User: The target is the CheW-like domain of chemotaxis protein CheA from Cereibacter sphaeroides: VLDGMVVDVGGQTMVVPVSAIVETLRPRPADIHVLGSGDQVVAIRGSLVPIVDCGSIFGFRAPVRSYEESVLLLVETARQKLCALVVDTIHDQRQVVIKGLENGYGRIPGVAAATILGDGRIALIIAPEEAVDIGTS

The starting nanobody, numbered sequentially along its chain, is: EVQLVESGGGLVQPGRSLTLSCAASGFTVSNYYMGWYRQAPGKQRELVAAIVYTMTIYADSVKGRFTISRDNAKNSIYLQMNSLRPEDTALYYCARINPGIYGPPADYWGQGTQVTVSS

The two are predicted to dock like this:
Amino acid sequence: VLDGMVVDVGGQTMVVPVSAIVETLRPRPADIHVLGSGDQVVAIRGSLVPIVDCGSIFGFRAPVRSYEESVLLLVETARQKLCALVVDTIHDQRQVVIKGLENGYGRIPGVAAATILGDGRIALIIAPEEAVDIGTS
Amino acid sequence: EVQLVESGGGLVQPGRSLTLSCAASGFTVSNYYMGWYRQAPGKQRELVAAIVYTMTIYADSVKGRFTISRDNAKNSIYLQMNSLRPEDTALYYCARINPGIYGPPADYWGQGTQVTVSS
Repeated sequence: VLDGMVVDVGGQTMVVPVSAIVETLRPRPADIHVLGSGDQVVAIRGSLVPIVDCGSIFGFRAPVRSYEESVLLLVETARQKLCALVVDTIHDQRQVVIKGLENGYGRIPGVAAATILGDGRIALIIAPEEAVDIGTS
Repeated sequence: EVQLVESGGGLVQPGRSLTLSCAASGFTVSNYYMGWYRQAPGKQRELVAAIVYTMTIYADSVKGRFTISRDNAKNSIYLQMNSLRPEDTALYYCARINPGIYGPPADYWGQGTQVTVSS
């Protein structure tokens, strides 16, 4: 059982472990910067934090072009690396059961497990450290 | 046009096995959440098993007895049902599952195939 933030990414129901979330925010366009490489960062309290678009890294949708209608989840890894995960909307926070799904067809990189929520919906539980590693190459 | 056509249902004795098949057309099954639901008389339709990309999920009542699988070349999914019990008696539906929080639980349903487990 874990506390999870239920979110939508590209029409997919996902869960982000609350223990990894520092804060949620809706970025202003002025806080978003595109580097020469095309990589995007968000300015948060004087720091430039890499943006990882969950829809893009999982292949659920094309990368967003504007974050005005998105939500950023500021997550911190065990190595104290900050990253902003892009999700489309936040629904609620609830306790979820983690099931070992290793007996299926295999793993999805960046996804820790899948679960059935109390209302019968299927949700994918994001592995924040792995998702950050995928998105920051 | 999206279609889901189930087959393989029937009358079987307790303890026996059945394999359900669902042939999909109008879309590629590996791009979507796919699964099996069942509805016993007087009860709500419930998720039995699902394939979510490369992962599988089972209802507790069937875990260890049922196995969902997918054949991408045939654009089909299957439900292997072992150790069948009378309480597994239901109309079984193939579904293209809505992965979102809003809207109906499935985008498309098959017509259903009856499984009856009795002596």

All structures and binding changes come from a model's assessment of each variant's interface, not from measurement.

The first candidate is G103E, in CDR3, where the glycine backbone hydrogen-bonds to target R121. What happens?

Model: Computed binding drops steeply, and no reliable pose emerges. This bend of the loop may need glycine's flexibility or small size.

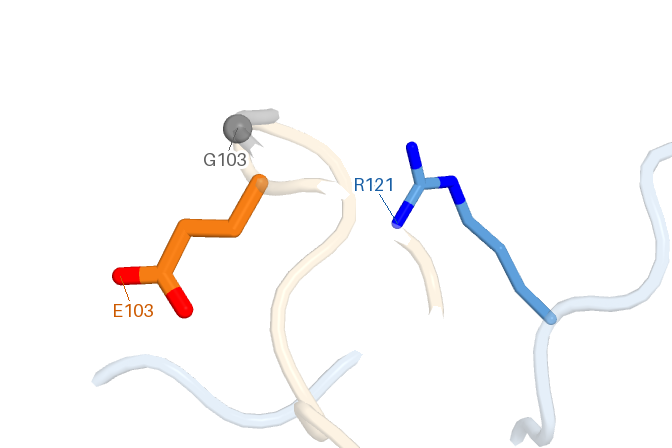
G103E beside target R121, with the old side chain gray, the new one orange and target residues blue. The close-ups each come from a single predicted structure, whose polar contacts are dashed; only those that persist from model to model count as bonds in the text.

User: What about Y53H in CDR2? The tyrosine hydrogen-bonds to target Q12 and rests against F60 and I108.

Model: It ranks lower. Histidine keeps only target I108, probably because its smaller ring cannot span both the hydrophobic patch and Q12.

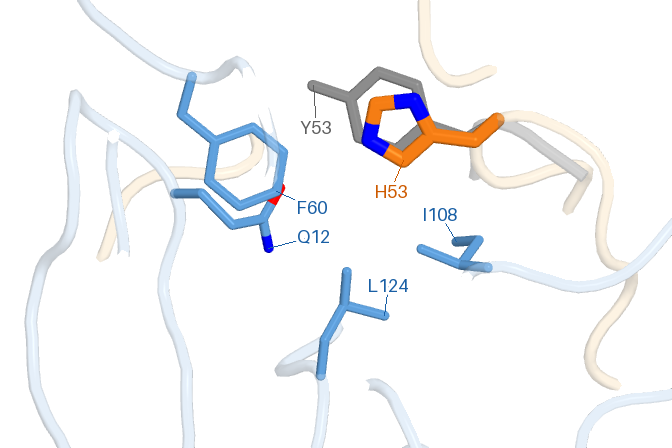
Y53H with target Q12, F60, I108 and L124.

User: And P99T? This CDR3 proline touches target Q12, and its backbone bonds to T13.

Model: That is expected to hurt. The pose becomes uncertain, so proline's rigidity may be what lines up those bonds.

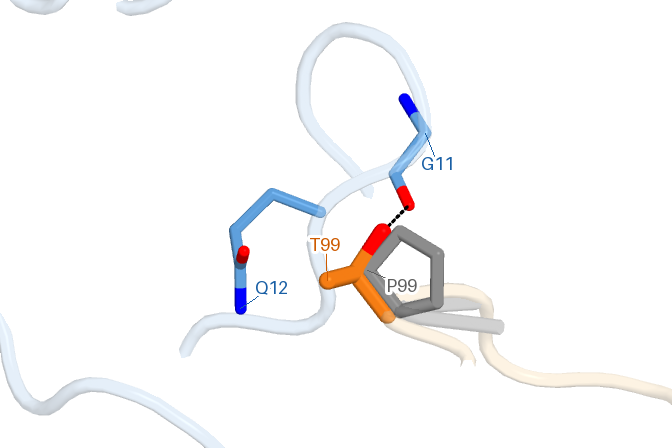
P99T near target G11 and Q12.

User: Y102K replaces a CDR3 tyrosine that leans on target H91 and hydrogen-bonds to it. How does it fare?

Model: The ranking hardly moves. Lysine only grazes target H91 and R121, suggesting that the tyrosine's contacts are dispensable. The starting design remains the parent.

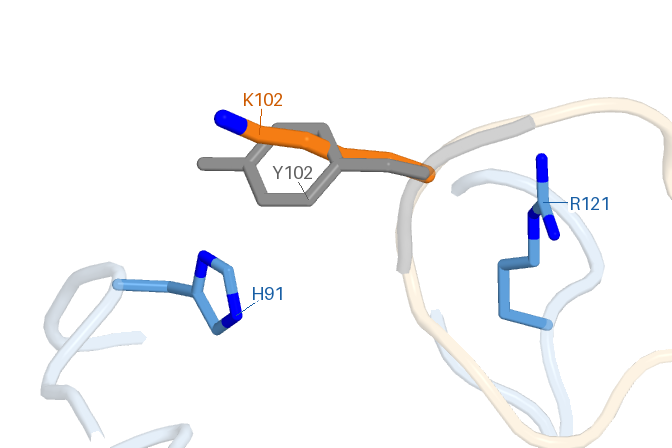
Y102K with target H91 and R121.

User: What if Y102K comes with T54G and T56L? In CDR2, T54 touches target Y105 and pairs backbones with G106, while T56 touches target G104 and Y105.

Model: This candidate ranks higher and becomes the parent. G54 pairs backbones with target Y105 and G106. L56 does so with target E102 and lies along N103, G104 and Y105, while binder K102 only brushes target R121. CDR2 seems to fit the target loop more closely, though this comparison cannot credit any single mutation.

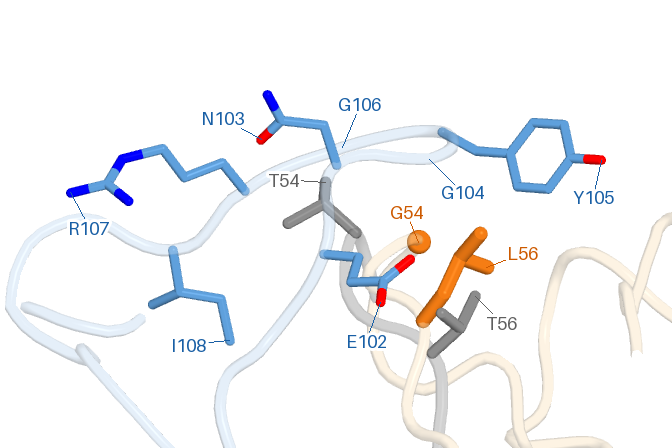
T54G and T56L along target residues E102 to I108.

User: A59, in CDR2, has no steady target contact. What does A59W do?

Model: Computed binding stays about level, and alanine is kept. Tryptophan reaches target I116, but losses elsewhere, including the hydrogen bond from framework Y37 to target G120, may cancel the gain.

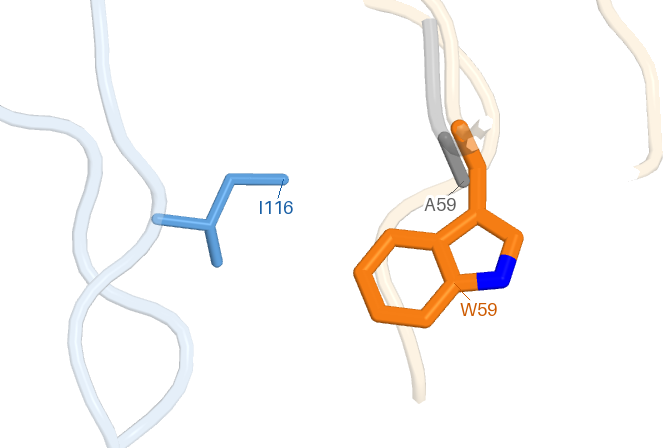
A59W beside target I116.

User: How about L56K, replacing the leucine that lies along target N103 to Y105?

Model: It ranks far worse. Lysine scarcely reaches target E102, despite their opposite charges, and the leucine's packing and backbone bond disappear. The site appears to prefer a nonpolar side chain.

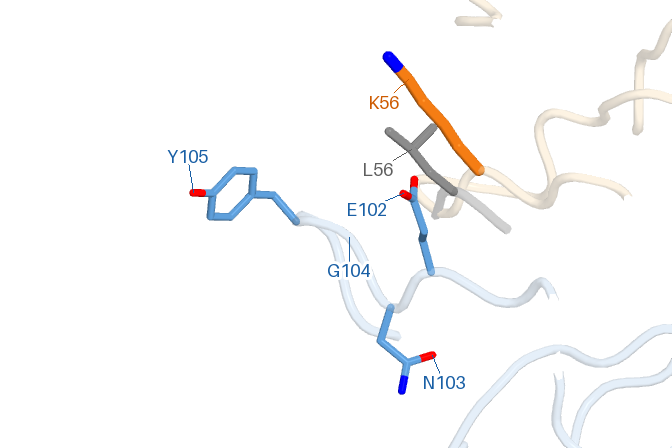
L56K with target residues E102 to Y105.

User: G54T restores threonine where glycine pairs backbones with target Y105 and G106. What follows?

Model: Predicted binding goes down, which supports glycine's share in the earlier gain. Threonine touches target Y105 and G106 and still hydrogen-bonds to the loop, but binder L56 loses target Y105. A side chain here may disturb its neighbor's fit.

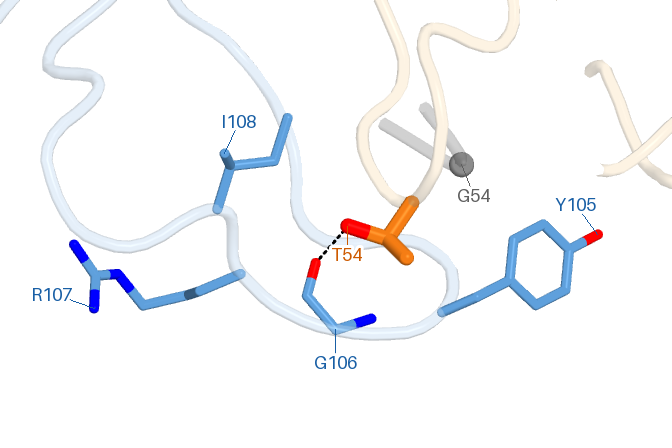
G54T with target residues Y105 to I108.

User: And G100H in CDR3? The glycine backbone bonds to target G11, T13 and R121.

Model: This mutation is predicted to diminish binding. Histidine contacts target G11 and retains the R121 bond but loses T13, perhaps because the loop shifts to make room.

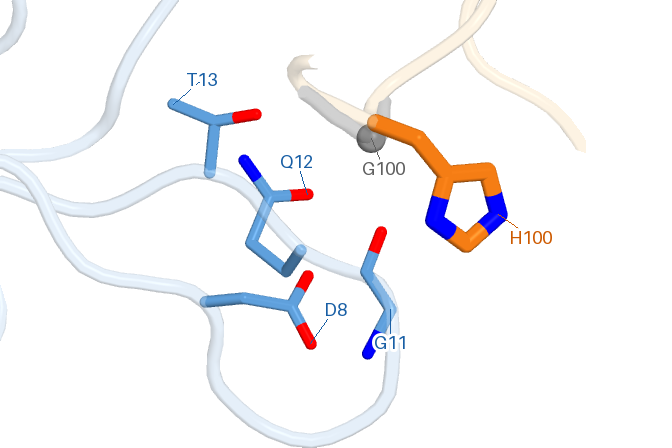
G100H near target D8, G11, Q12 and T13.

User: Next come Y33L, G54Y and P105Q together. CDR1's Y33 touches and hydrogen-bonds to target Q12, G54 pairs with target Y105 and G106, and CDR3's P105 skims target D119 and R121.

Model: The candidate ranks far lower, with no dependable pose. Crowding at binder position 54 is plausible, but the mutations' effects cannot be separated.

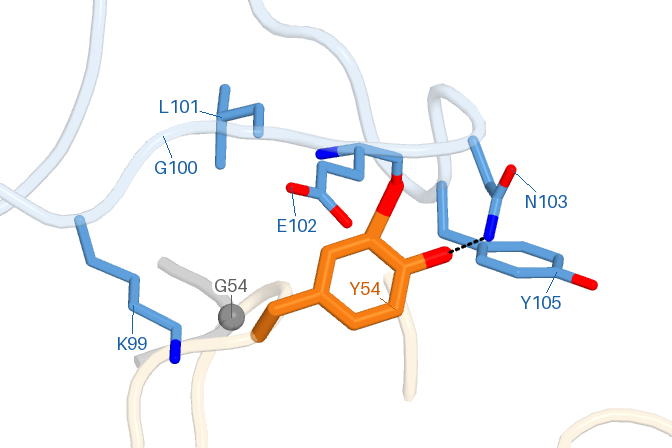
G54Y, with the old binder laid onto the new pose, near target K99 to N103 and Y105.

User: What does L56T do? The leucine bonds to the target's E102 backbone and covers N103 to Y105.

Model: Computed binding falls sharply. Threonine keeps the backbone bond and target Y105 but gives up N103 and G104, and framework K63 loses its salt bridge to target E102. Leucine's larger nonpolar surface probably contributes to the earlier gain.

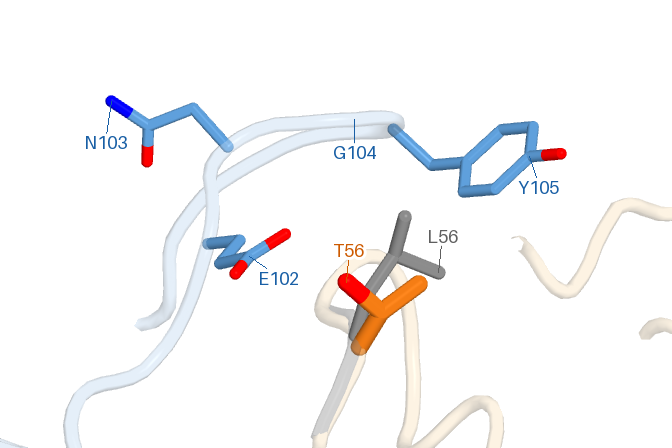
L56T with target residues E102 to Y105.

User: I57L alters a CDR2 residue nestled against target L101 and I122. Does it matter?

Model: It is predicted to boost binding and is carried forward. Leucine keeps both contacts and adds target K99 and A114. With size unchanged, branching farther from the backbone seems to suit this largely hydrophobic patch.

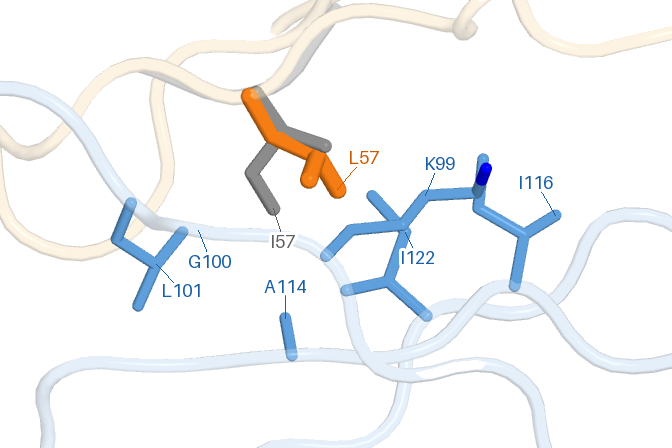
I57L among target K99, L101, A114, I116 and I122.

User: What about Y33S, removing the ring that touches and hydrogen-bonds to target Q12?

Model: It ranks better, giving a new parent. Serine makes no steady target contact, but binder Y53 now touches and hydrogen-bonds to target Q12. The smaller residue may leave Y53 room to settle.

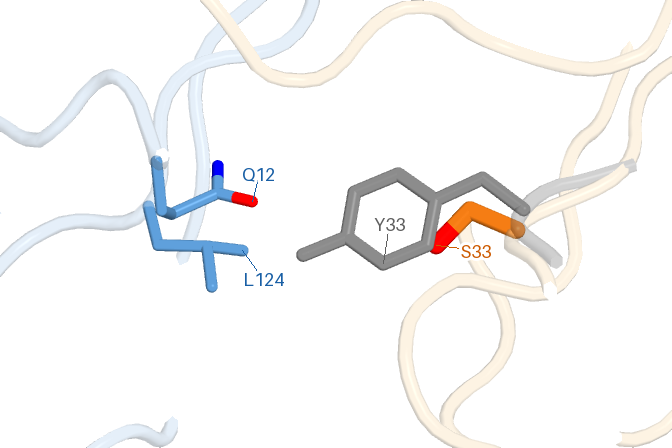
Y33S near target Q12 and L124.

User: Consider L56Q, G100E and I101N together. L56 lines target E102 to Y105, binder G100 bonds to target G11, T13 and R121, and I101 bonds to target T13 and touches H91.

Model: They are expected to hurt greatly, and the binder cannot be placed with confidence. Other replacements at 56 and 100 also rank lower, so either could contribute; the role of I101N is unresolved.

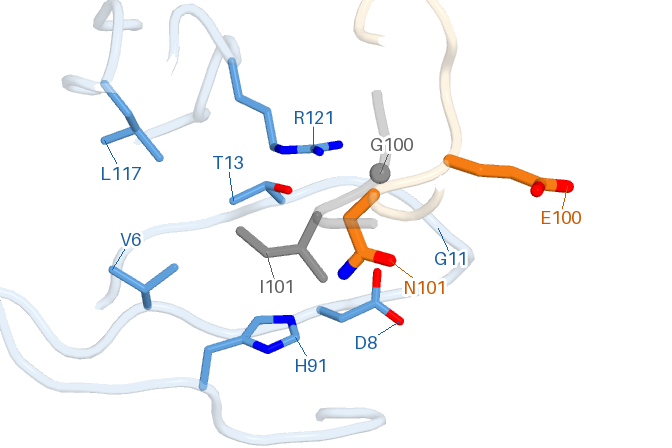
G100E and I101N near target residues including G11, T13, H91 and R121.

User: And L56N alone, at that same contact with target E102 to Y105?

Model: Predicted binding drops a long way. Asparagine retains only the backbone bond to target E102, and binder G54 and R70 lose bonds to the same loop. It is close to leucine in size, which points to polarity as the problem.

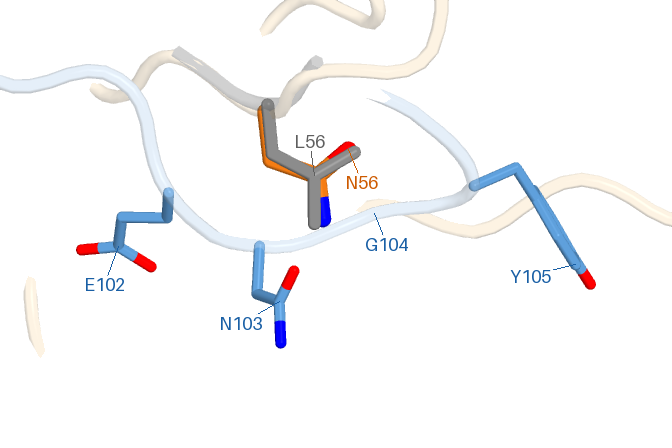
L56N with target residues E102 to Y105.

User: How does L56I compare against that stretch of the target?

Model: It ranks about the same, so leucine stays. Isoleucine keeps the target E102 backbone bond and rests only on G104. Nonpolar bulk seems to matter more than the exact contacts.

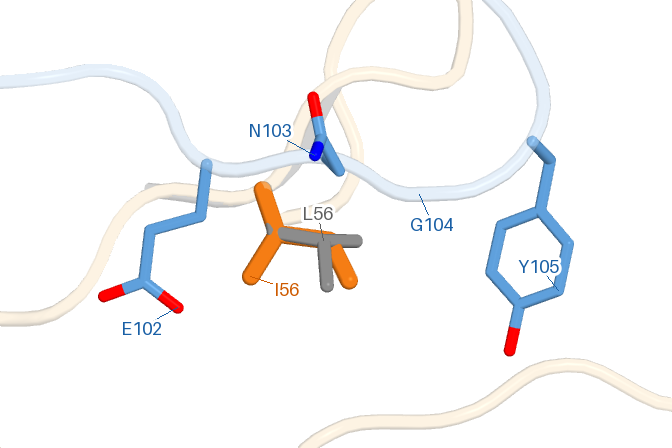
L56I with target residues E102 to Y105.

User: What about G54I, where glycine pairs with the backbone of target Y105 and G106?

Model: Computed binding goes down. Isoleucine touches target Y105 through I108, yet binder Y37 loses target G120 and Y53 loses target L124. As with threonine, local gains may come at the cost of fit elsewhere.

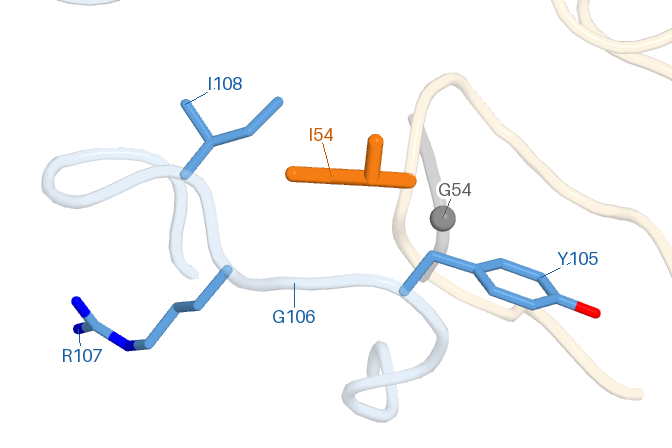
G54I with target residues Y105 to I108.

User: And L56T on the current parent, whose leucine lies along target E102 to Y105?

Model: It ranks lower again, though less drastically. Only its backbone bond to target E102 survives, and binder K63 again loses its salt bridge. Threonine is probably too small and polar.

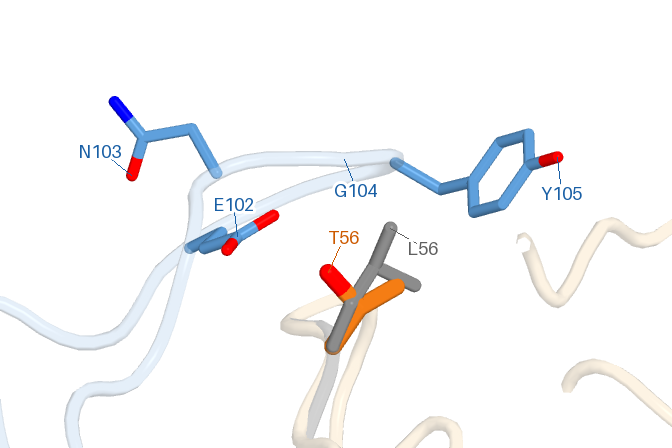
L56T beside target residues E102 to Y105.

User: Which design comes out best, and what does this target want?

Model: The best carries Y33S, T54G, T56L, I57L and Y102K, and ranks far above the start with a confidently predicted interface: EVQLVESGGGLVQPGRSLTLSCAASGFTVSNYSMGWYRQAPGKQRELVAAIVYGMLLYADSVKGRFTISRDNAKNSIYLQMNSLRPEDTALYYCARINPGIKGPPADYWGQGTQVTVSS

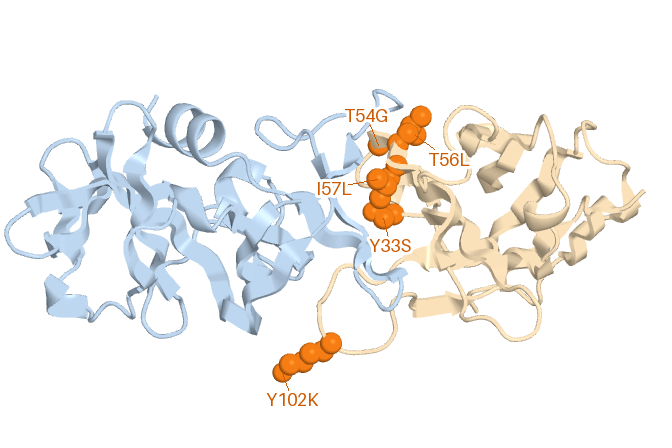
The final complex, with the target pale blue, the binder pale orange and mutated side chains as orange spheres.

The predictions favor a CDR2 that pairs backbones with the target's E102 to G106 loop, using glycine at binder position 54 and leucine or isoleucine at 56. Leucine at 57 suits the patch around target L101, A114 and I122. Tyrosine at 53 spans target Q12, F60 and I108, apparently aided by a small residue at 33. Framework D60 and K63 form salt bridges with target K99 and E102, though neither is tested by mutation.

CDR3 meets target G11, T13 and R121 mostly through its backbone, and the predictions favor keeping binder P99, G100 and G103, while 102 accepts tyrosine or lysine. They disfavor polar or charged side chains at 56, histidine at 53, and added bulk at glycines 54, 100 and 103, even where it brings new contacts.